An arginine stood out from a helix at the edge of a largely aromatic surface, offering hydrogen bonds to any backbone that came close. It belonged to the target, a DKNYY family protein from Flavobacterium, and its partner was an 81-residue minibinder. The structures described here were computed, as was every gain or loss in binding, and none was measured.

Target sequence: MKNKIHLLFLLAIFISCSRTKTIEEVLIAKPNDYWIYYSPYSGGYTYYKFGEDKISQRYERDSKNKFYKYEGEGDVMETPQKWSVSQDSILRFKGFVYDVVSYNEEVVVLYYKIEDNKEGNFVFLTKEKTNKPINYPGFYLDRRVNHPEKYKVPYSWWISK

Starting binder: MERVGIWAFPVPSDTDEKIYRVIPMAEKSGAIFVLDITEEKANEVAEKFELLIIINGEKPKKLPKGKEVDFDKLIEELKKS

Backbone model:
């Protein structure tokens, strides 16, 4: 009986360690949380929510720190659109297809490669509110462990100022 | 010791100080941190470690060669008040 009790305890520990949130659960986030989408090569950032209804929505922030839905007429790329995450951790969002390289509750690291490009591009989703430094290795996934040659930090990578 | 890219963009602040969200990414270990720091702190640490931090999206005229740093020490310096 003691061995069965230790086994149940060990199973409970493993279940707790394996109870990472899925990419979808992380992206949906809490109602008061907004994601900041940052692409180093674009030089700017935008706010998004990923709805449980699988519709993403861009937001804007006014001078009083109040968020409102983006209503840019004629901006087809920034209309509410479907988003999805595949079983192999591919995010479809805003007409792009991203590899989810690593993620936790505070940051999602995305990667895409345009055909004919020598290097791929990293994109970061970080929560608008963060009260703490986000420390490695607190990621629930890290594709760089098994695919280090694919997800290299580019030598000539550009960032926003 | 490994090469590091440091990405930064402005974020809203509760004070009148300019706050940047900085994302150091280590090439070899794959470590990624996300920290909110002042512009002065970002420049201080970049100078100390001889790193290029590009804030506001301007491309440098010359591509950086990449410099190896002690990533744990870099993160500790970024975390200091």
């Amino acid at each position: 009986m003691k061995n069965k009790i230790h086994l149940l305890f060990l199973l409970a520990i493993f279940i707790s360690c394996s109870r990472t949130k899925t990419i979808e659960e992380v992206l949906i986030a809490k109602p008061n949380d907004y994601w900041i989408y940052y692409s180093p090569y674009s030089g700017g950032y935008t706010y998004y929510k990923f709805g449980e209804d699988k519709i993403s929505q861009r937001y804007e922030r006014d001078s009083k720190n109040k968020f409102y839905k983006y209503e840019g007429e004629g901006d087809v790329m920034e209309t509410p659109q479907k988003w999805s995450v595949s079983q192999d951790s591919i995010l479809r969002f805003k007409g792009f297809v991203y590899d989810v390289v690593s993620y936790n509750e505070e940051v999602v690291v995305l990667y895409y490669k345009i055909e004919d490009n020598k290097e791929g591009n990293f994109v970061f989703l970080t929560k608008e509110k963060t009260n703490k430094p986000i420390n490695y290795p607190g990621f629930y996934l890290d594709r760089r462990v098994n695919h280090p040659e694919k997800y290299k930090v580019p030598y000539s990578w550009w960032i926003s100022k | 010791m490994e090469r590091v890219g440091i990405w930064a963009f402005p974020v809203p602040s509760d004070t009148d100080e300019k706050i940047y969200r900085v994302i150091p990414m280590a090439e070899k270990s794959g470590a990624i941190f996300v920290l909110d720091i002042t512009e002065e702190k970002a420049n201080e640490v970049a100078e100390k470690f001889e790193l290029l931090i590009i804030i506001n999206g301007e491309k440098p005229k010359k591509l950086p060669k990449g410099k190896e740093v002690d990533f744990d020490k870099l993160i500790e310096e970024l975390k200091k008040s």

That arginine, target R144, hydrogen-bonded to the binder's backbone at A26, E27 and G30. Nearby, binder W7, F9, I23 and M25 reached from two strands toward the target's aromatic rings. Each step mutated the template, meaning the best design so far.

Step 1 tried W7V, replacing a first-strand tryptophan that lay against target F124 and W157. Predicted affinity was far lower, and the model could not place the binder reliably. Lost aromatic contact was a possible cause, though this did not prove that the position needed a ring.

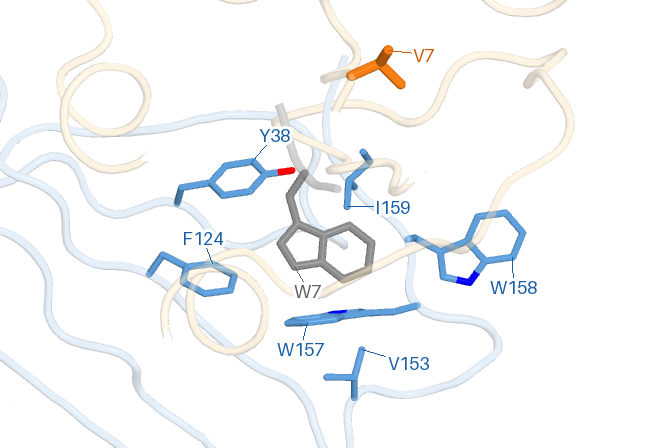
W7V overlaid on the template's pose, with the old side chain gray, the new one orange, and target residues including F124 and W157 blue. Dashes in these pictures mark polar contacts in a single prediction; only those that persist from model to model count as bonds in the text.

Step 2 combined R21E/M25E/I55S. Binder R21 hydrogen-bonded to target T126 and the backbone of K127 and E128, M25 nestled among target F122, F124, V153 and W157, and I55 had no lasting contact. By the model, the variant was far less likely to bind, and no dependable pose emerged. Glutamate probably could replace neither arginine's hydrogen-bond donors nor methionine's greasy chain, but the effects could not be separated.

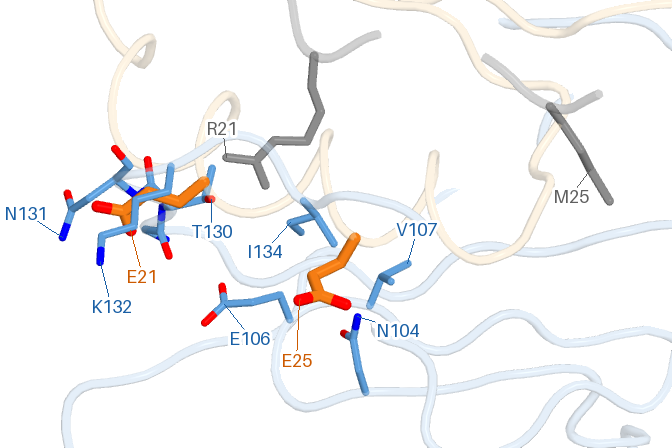
M25E and R21E overlaid on the template's pose, with target V107, K129, T130 and I134.

In step 3, F9W enlarged a first-strand ring that rested on target I36, Y38 and Y45. The mutation was expected to hurt badly. The binder's placement became uncertain, perhaps because the indole was too big for a space that fitted phenylalanine.

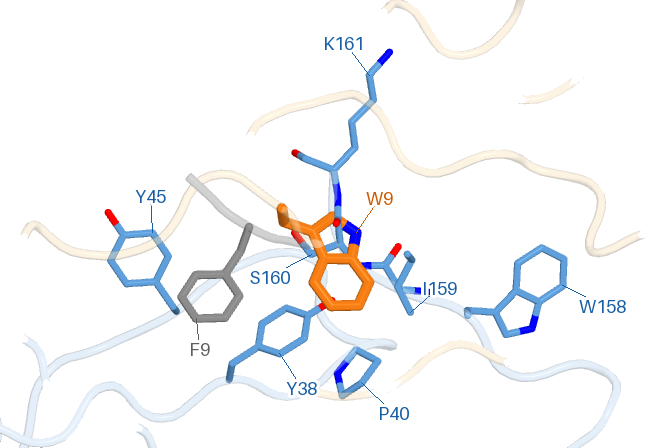
F9W overlaid on the template's pose, with target Y38, P40 and Y45.

Step 4, S29V, changed a loop serine that only grazed target Y136. Predicted affinity dropped sharply, leaving no trustworthy pose. So faint a contact did not explain the loss, although a branched side chain may have disturbed the loop that met target R144.

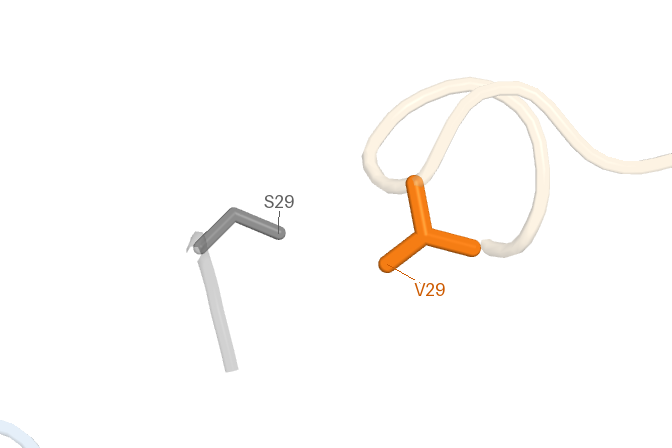
S29V overlaid on the template's pose, with no target residue near enough to draw.

Step 5 made W7V/I32G/P60L. Binder W7 touched target F124 and W157, while in the loops I32 met target V109 and F139, and P60 met target W158. Predicted affinity was about the same, so the template stayed. V7 contacted target Y38, P40, F124 and W157, G32 kept only faint contacts, and L60 had no steady partner. The backbone of binder S29 gained a hydrogen bond to target R144. Since W7V alone had been so costly, its companions apparently compensated, possibly by letting the loops resettle.

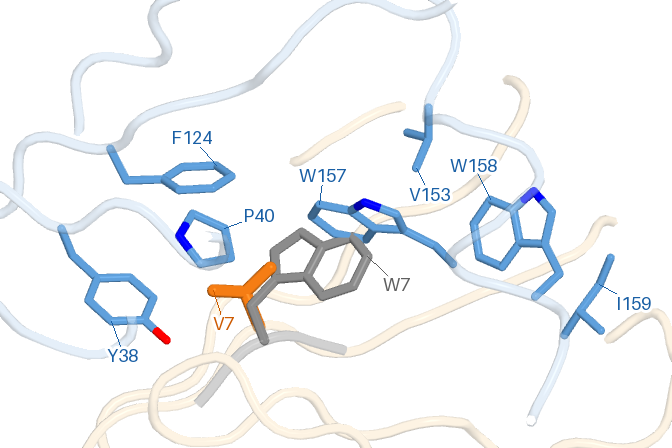
W7V with target Y38, P40, F124 and W157.

Y20E, in step 6, altered a second-strand tyrosine with no persistent target contact. The model rated binding far less likely and found no convincing pose. Interface contacts offered no explanation, but the tyrosine may have supported the binder's own fold.

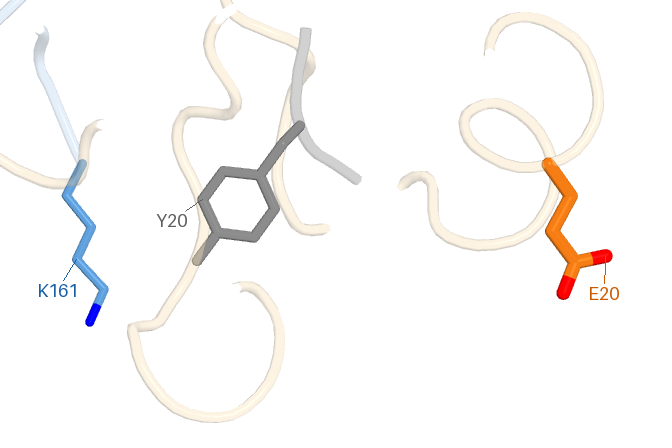
Y20E overlaid on the template's pose, with target K161.

Step 7 introduced G5A/G30P/L63I. On the first strand, G5 had no regular partner; in the loops, G30's backbone bonded to target R144 and L63 leaned on target W158. Predicted affinity was higher, and this became the template. A5 now touched target W158, P30 sat against target R144 and V145, and I63 merely brushed the stretch around target W157. A few contacts elsewhere were lost, including binder R3's with target Y155. Alanine may have filled a small gap while proline stiffened the loop, but no mutation could be credited alone.

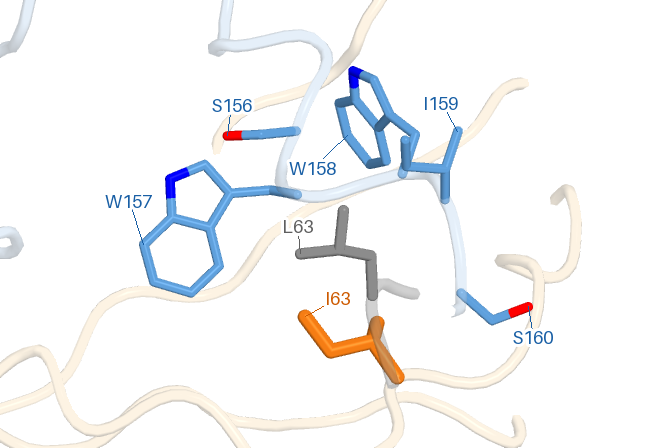
L63I with target S156, W157, W158, I159 and S160.

Step 8 tested R3E/R21H/E27M. In the new template, loop residues R3 and E27 both touched target W158, and R21 retained its bonds to target T126, K127 and E128. Together the mutations were expected to hurt. The binder shifted: E3 lost contact, H21 hydrogen-bonded to target Y38, and M27 reached target F122, K152 and V153. Histidine was plausibly too short to preserve arginine's bonds, and binder A5's separation from target W158 may have added to the cost.

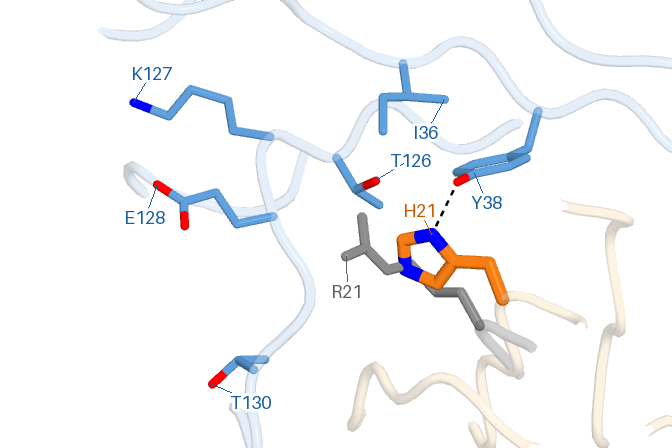
R21H with target Y38, T126, K127 and E128.

Step 9 was K59H, at a loop lysine that lightly touched target S156. Predicted affinity came out lower. H59 found no steady partner, and farther away binder R21 lost its bond to target E128 while M25 parted from target V153. The cost may have come from these indirect changes.

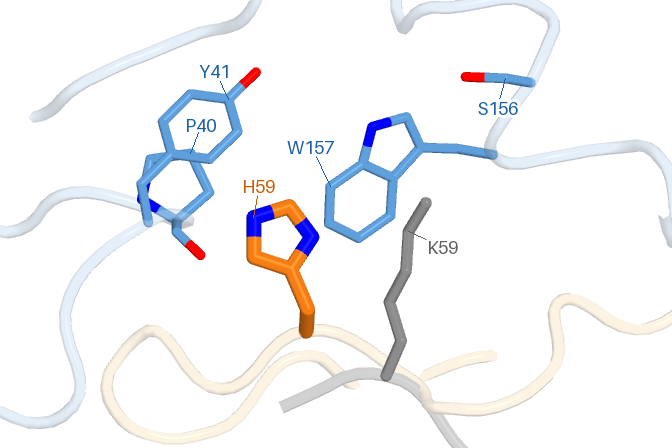
K59H with target P40, Y41, S156 and W157.

In step 10, R21Y alone replaced the arginine bonded to target T126, K127 and E128. Binding was much less likely, by the model. Y21 lay against target Y38 and T130 and hydrogen-bonded to the backbone of K127, K129 and T130. These new bonds were evidently no substitute, suggesting that arginine's charge or flexible reach mattered.

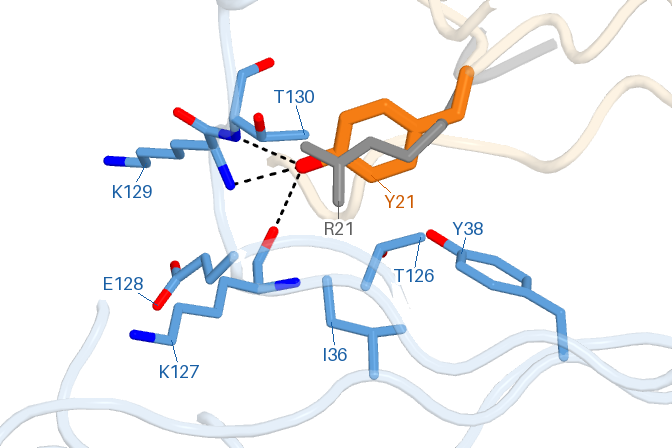
R21Y with target Y38, T126, K127, K129 and T130.

Step 11 brought I23V/M25D/I32F. Binder I23 touched target F124, M25 touched target F122, F124, R144 and V153, and I32 touched target V109, F139 and R144. Predicted affinity fell steeply. In a shifted pose, V23 kept its partner, F32 added target F124, and D25 formed a salt bridge with target R144 but left the aromatic rings. The salt bridge probably could not repay the cost of putting a charge in a hydrophobic patch, though the other mutations may have contributed.

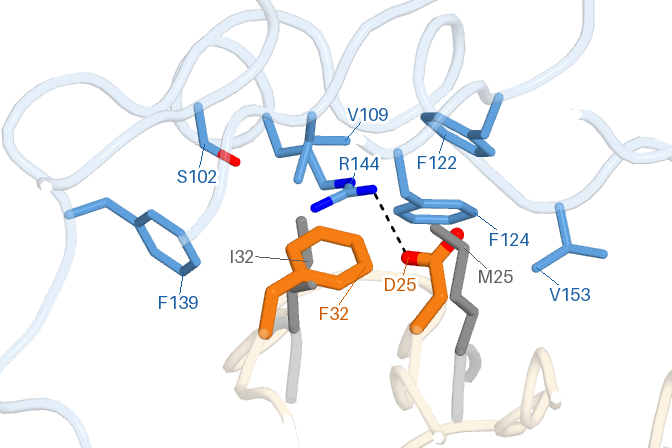
I32F and M25D with target V109, F122, F124, F139 and R144.

Step 12 applied P12A/I32Q/V34A. Binder P12 rested on target R61, and I32 on target V109, F139 and R144. On the third strand, V34 touched target V107 and paired with the backbone of target I134. The model made this variant less likely to bind. A12 only skimmed target R61, and A34 moved to target T126. Q32 kept target F139, and its backbone bonded to target N104. Thinner hydrophobic packing was a plausible shared cause.

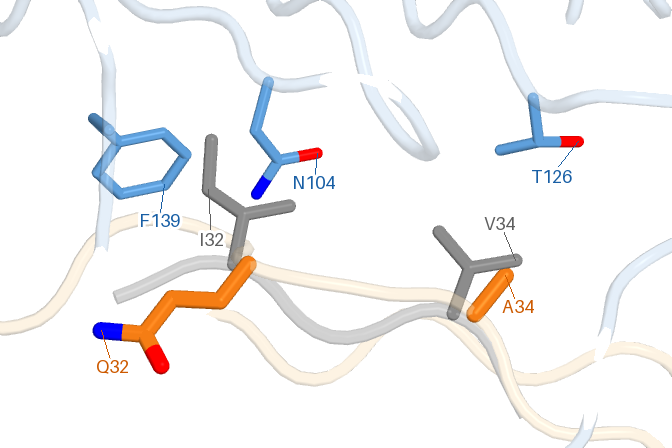
I32Q and V34A with target N104, T126 and F139, the old binder overlaid on the new pose.

Step 13 tried W7N, where the tryptophan now contacted target P40 and W157. The mutation was expected to help, and it joined the template. N7 kept both partners and added target Y38, although binder F33 and L35 lost contacts. Asparagine may simply have fitted this spot more comfortably. Size alone could not explain it, given valine's mixed results on the earlier template, so the surrounding residues probably mattered.

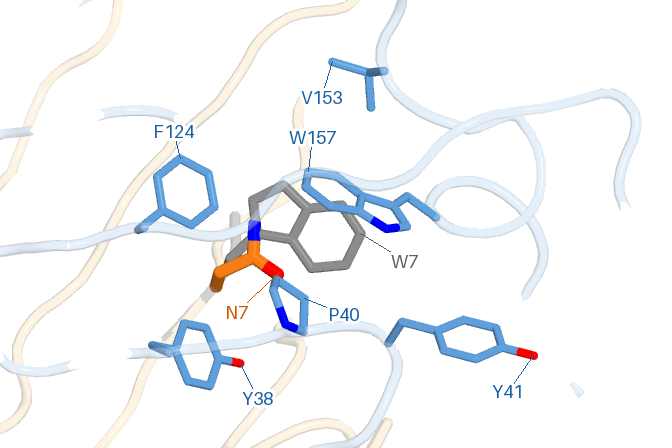
W7N with target Y38, P40 and W157.

Step 14 combined M25K/I32R/K65V. Binder M25 sat among target F122, F124, R144, V153 and W157, I32 met target V109, F139 and R144, and loop residue K65 grazed target W158. Predicted affinity was far lower, with no reliable placement. The new positive charges probably clashed with hydrophobic surroundings and repelled target R144, though neither was tested alone.

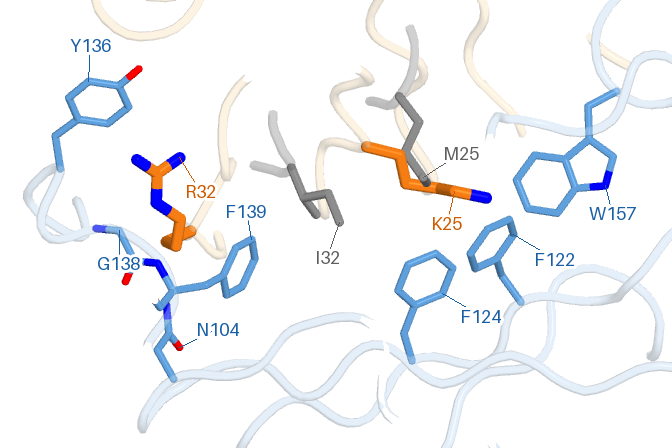
M25K and I32R with target F122, F124, F139 and W157.

I32L, in step 15, reshaped the side chain lying against target V109, F139 and R144. Predicted affinity was essentially unchanged, and the template kept isoleucine. L32 held on to target V109 and F139. Elsewhere, binder V34 regained its backbone bond to target I134 while N7 lost target Y38. Leucine seemed to do much the same hydrophobic job.

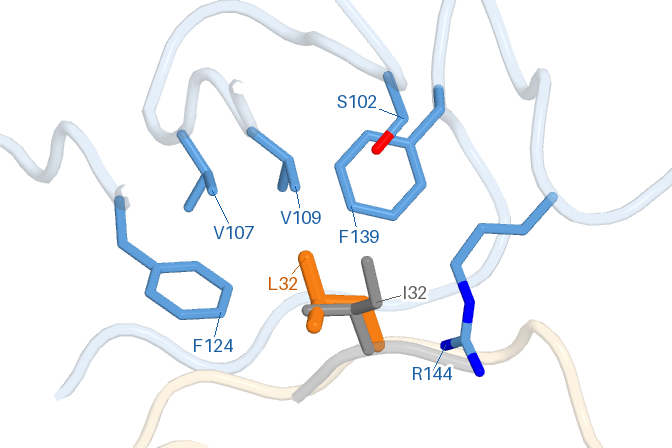
I32L with target V109, F139 and R144.

Step 16 made R3P/N56I/K62L, all in loops. Binder R3 touched target W158, N56 hydrogen-bonded to the backbone of target G44, and K62 brushed target S160 and K161. By the model, binding was about as likely as before, and the mutations were not kept. P3 still met target W158, I56 lost contact, and L62 settled against target W157. New packing may have offset the lost hydrogen bond.

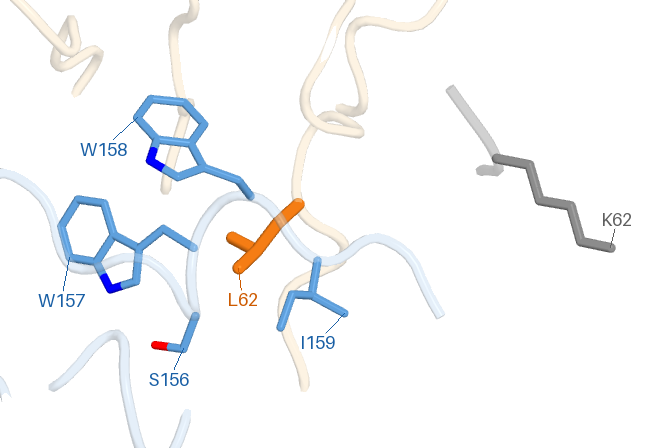
K62L with target S156, W157, W158 and I159, the old binder overlaid on the new pose.

The best design overall came from step 13 and carried G5A/W7N/G30P/L63I. Its predicted affinity was far higher than the starting binder's, and its interface was modelled with confidence.

Final binder: MERVAINAFPVPSDTDEKIYRVIPMAEKSPAIFVLDITEEKANEVAEKFELLIIINGEKPKKIPKGKEVDFDKLIEELKKS

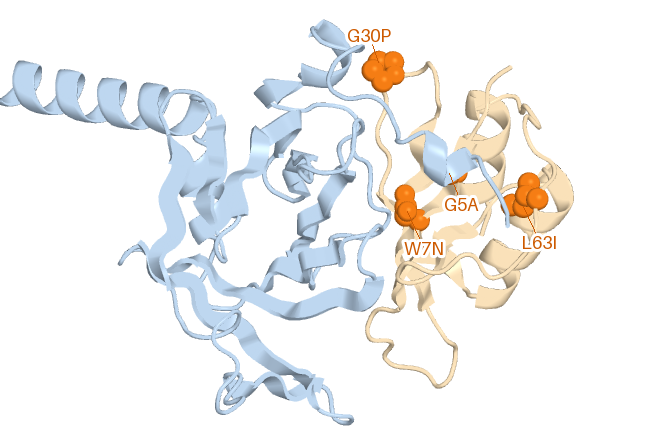
The whole final complex, with the target pale blue, the binder pale orange, and side chains that differ from the start as orange spheres.

Against this target, the predictions favored a hydrophobic center: binder F9 against target I36, Y38 and Y45, binder I23 and M25 over target F124, and isoleucine or leucine at binder position 32 beside target V109 and F139. Around it, they favored arginine at binder position 21 to bond with target T126 through E128, and a loop presenting its backbone to target R144. Near target W157 and W158, modest side chains did well, with binder N7 helping as a single mutation and A5 as part of a set with P30 and I63.

The predictions disfavored a larger ring at binder position 9, every replacement tried for R21, and every combination that put a charge at position 25. They also argued for care with binder Y20, S29 and K59, where single mutations were costly even though the original residues had made little or no contact with the target.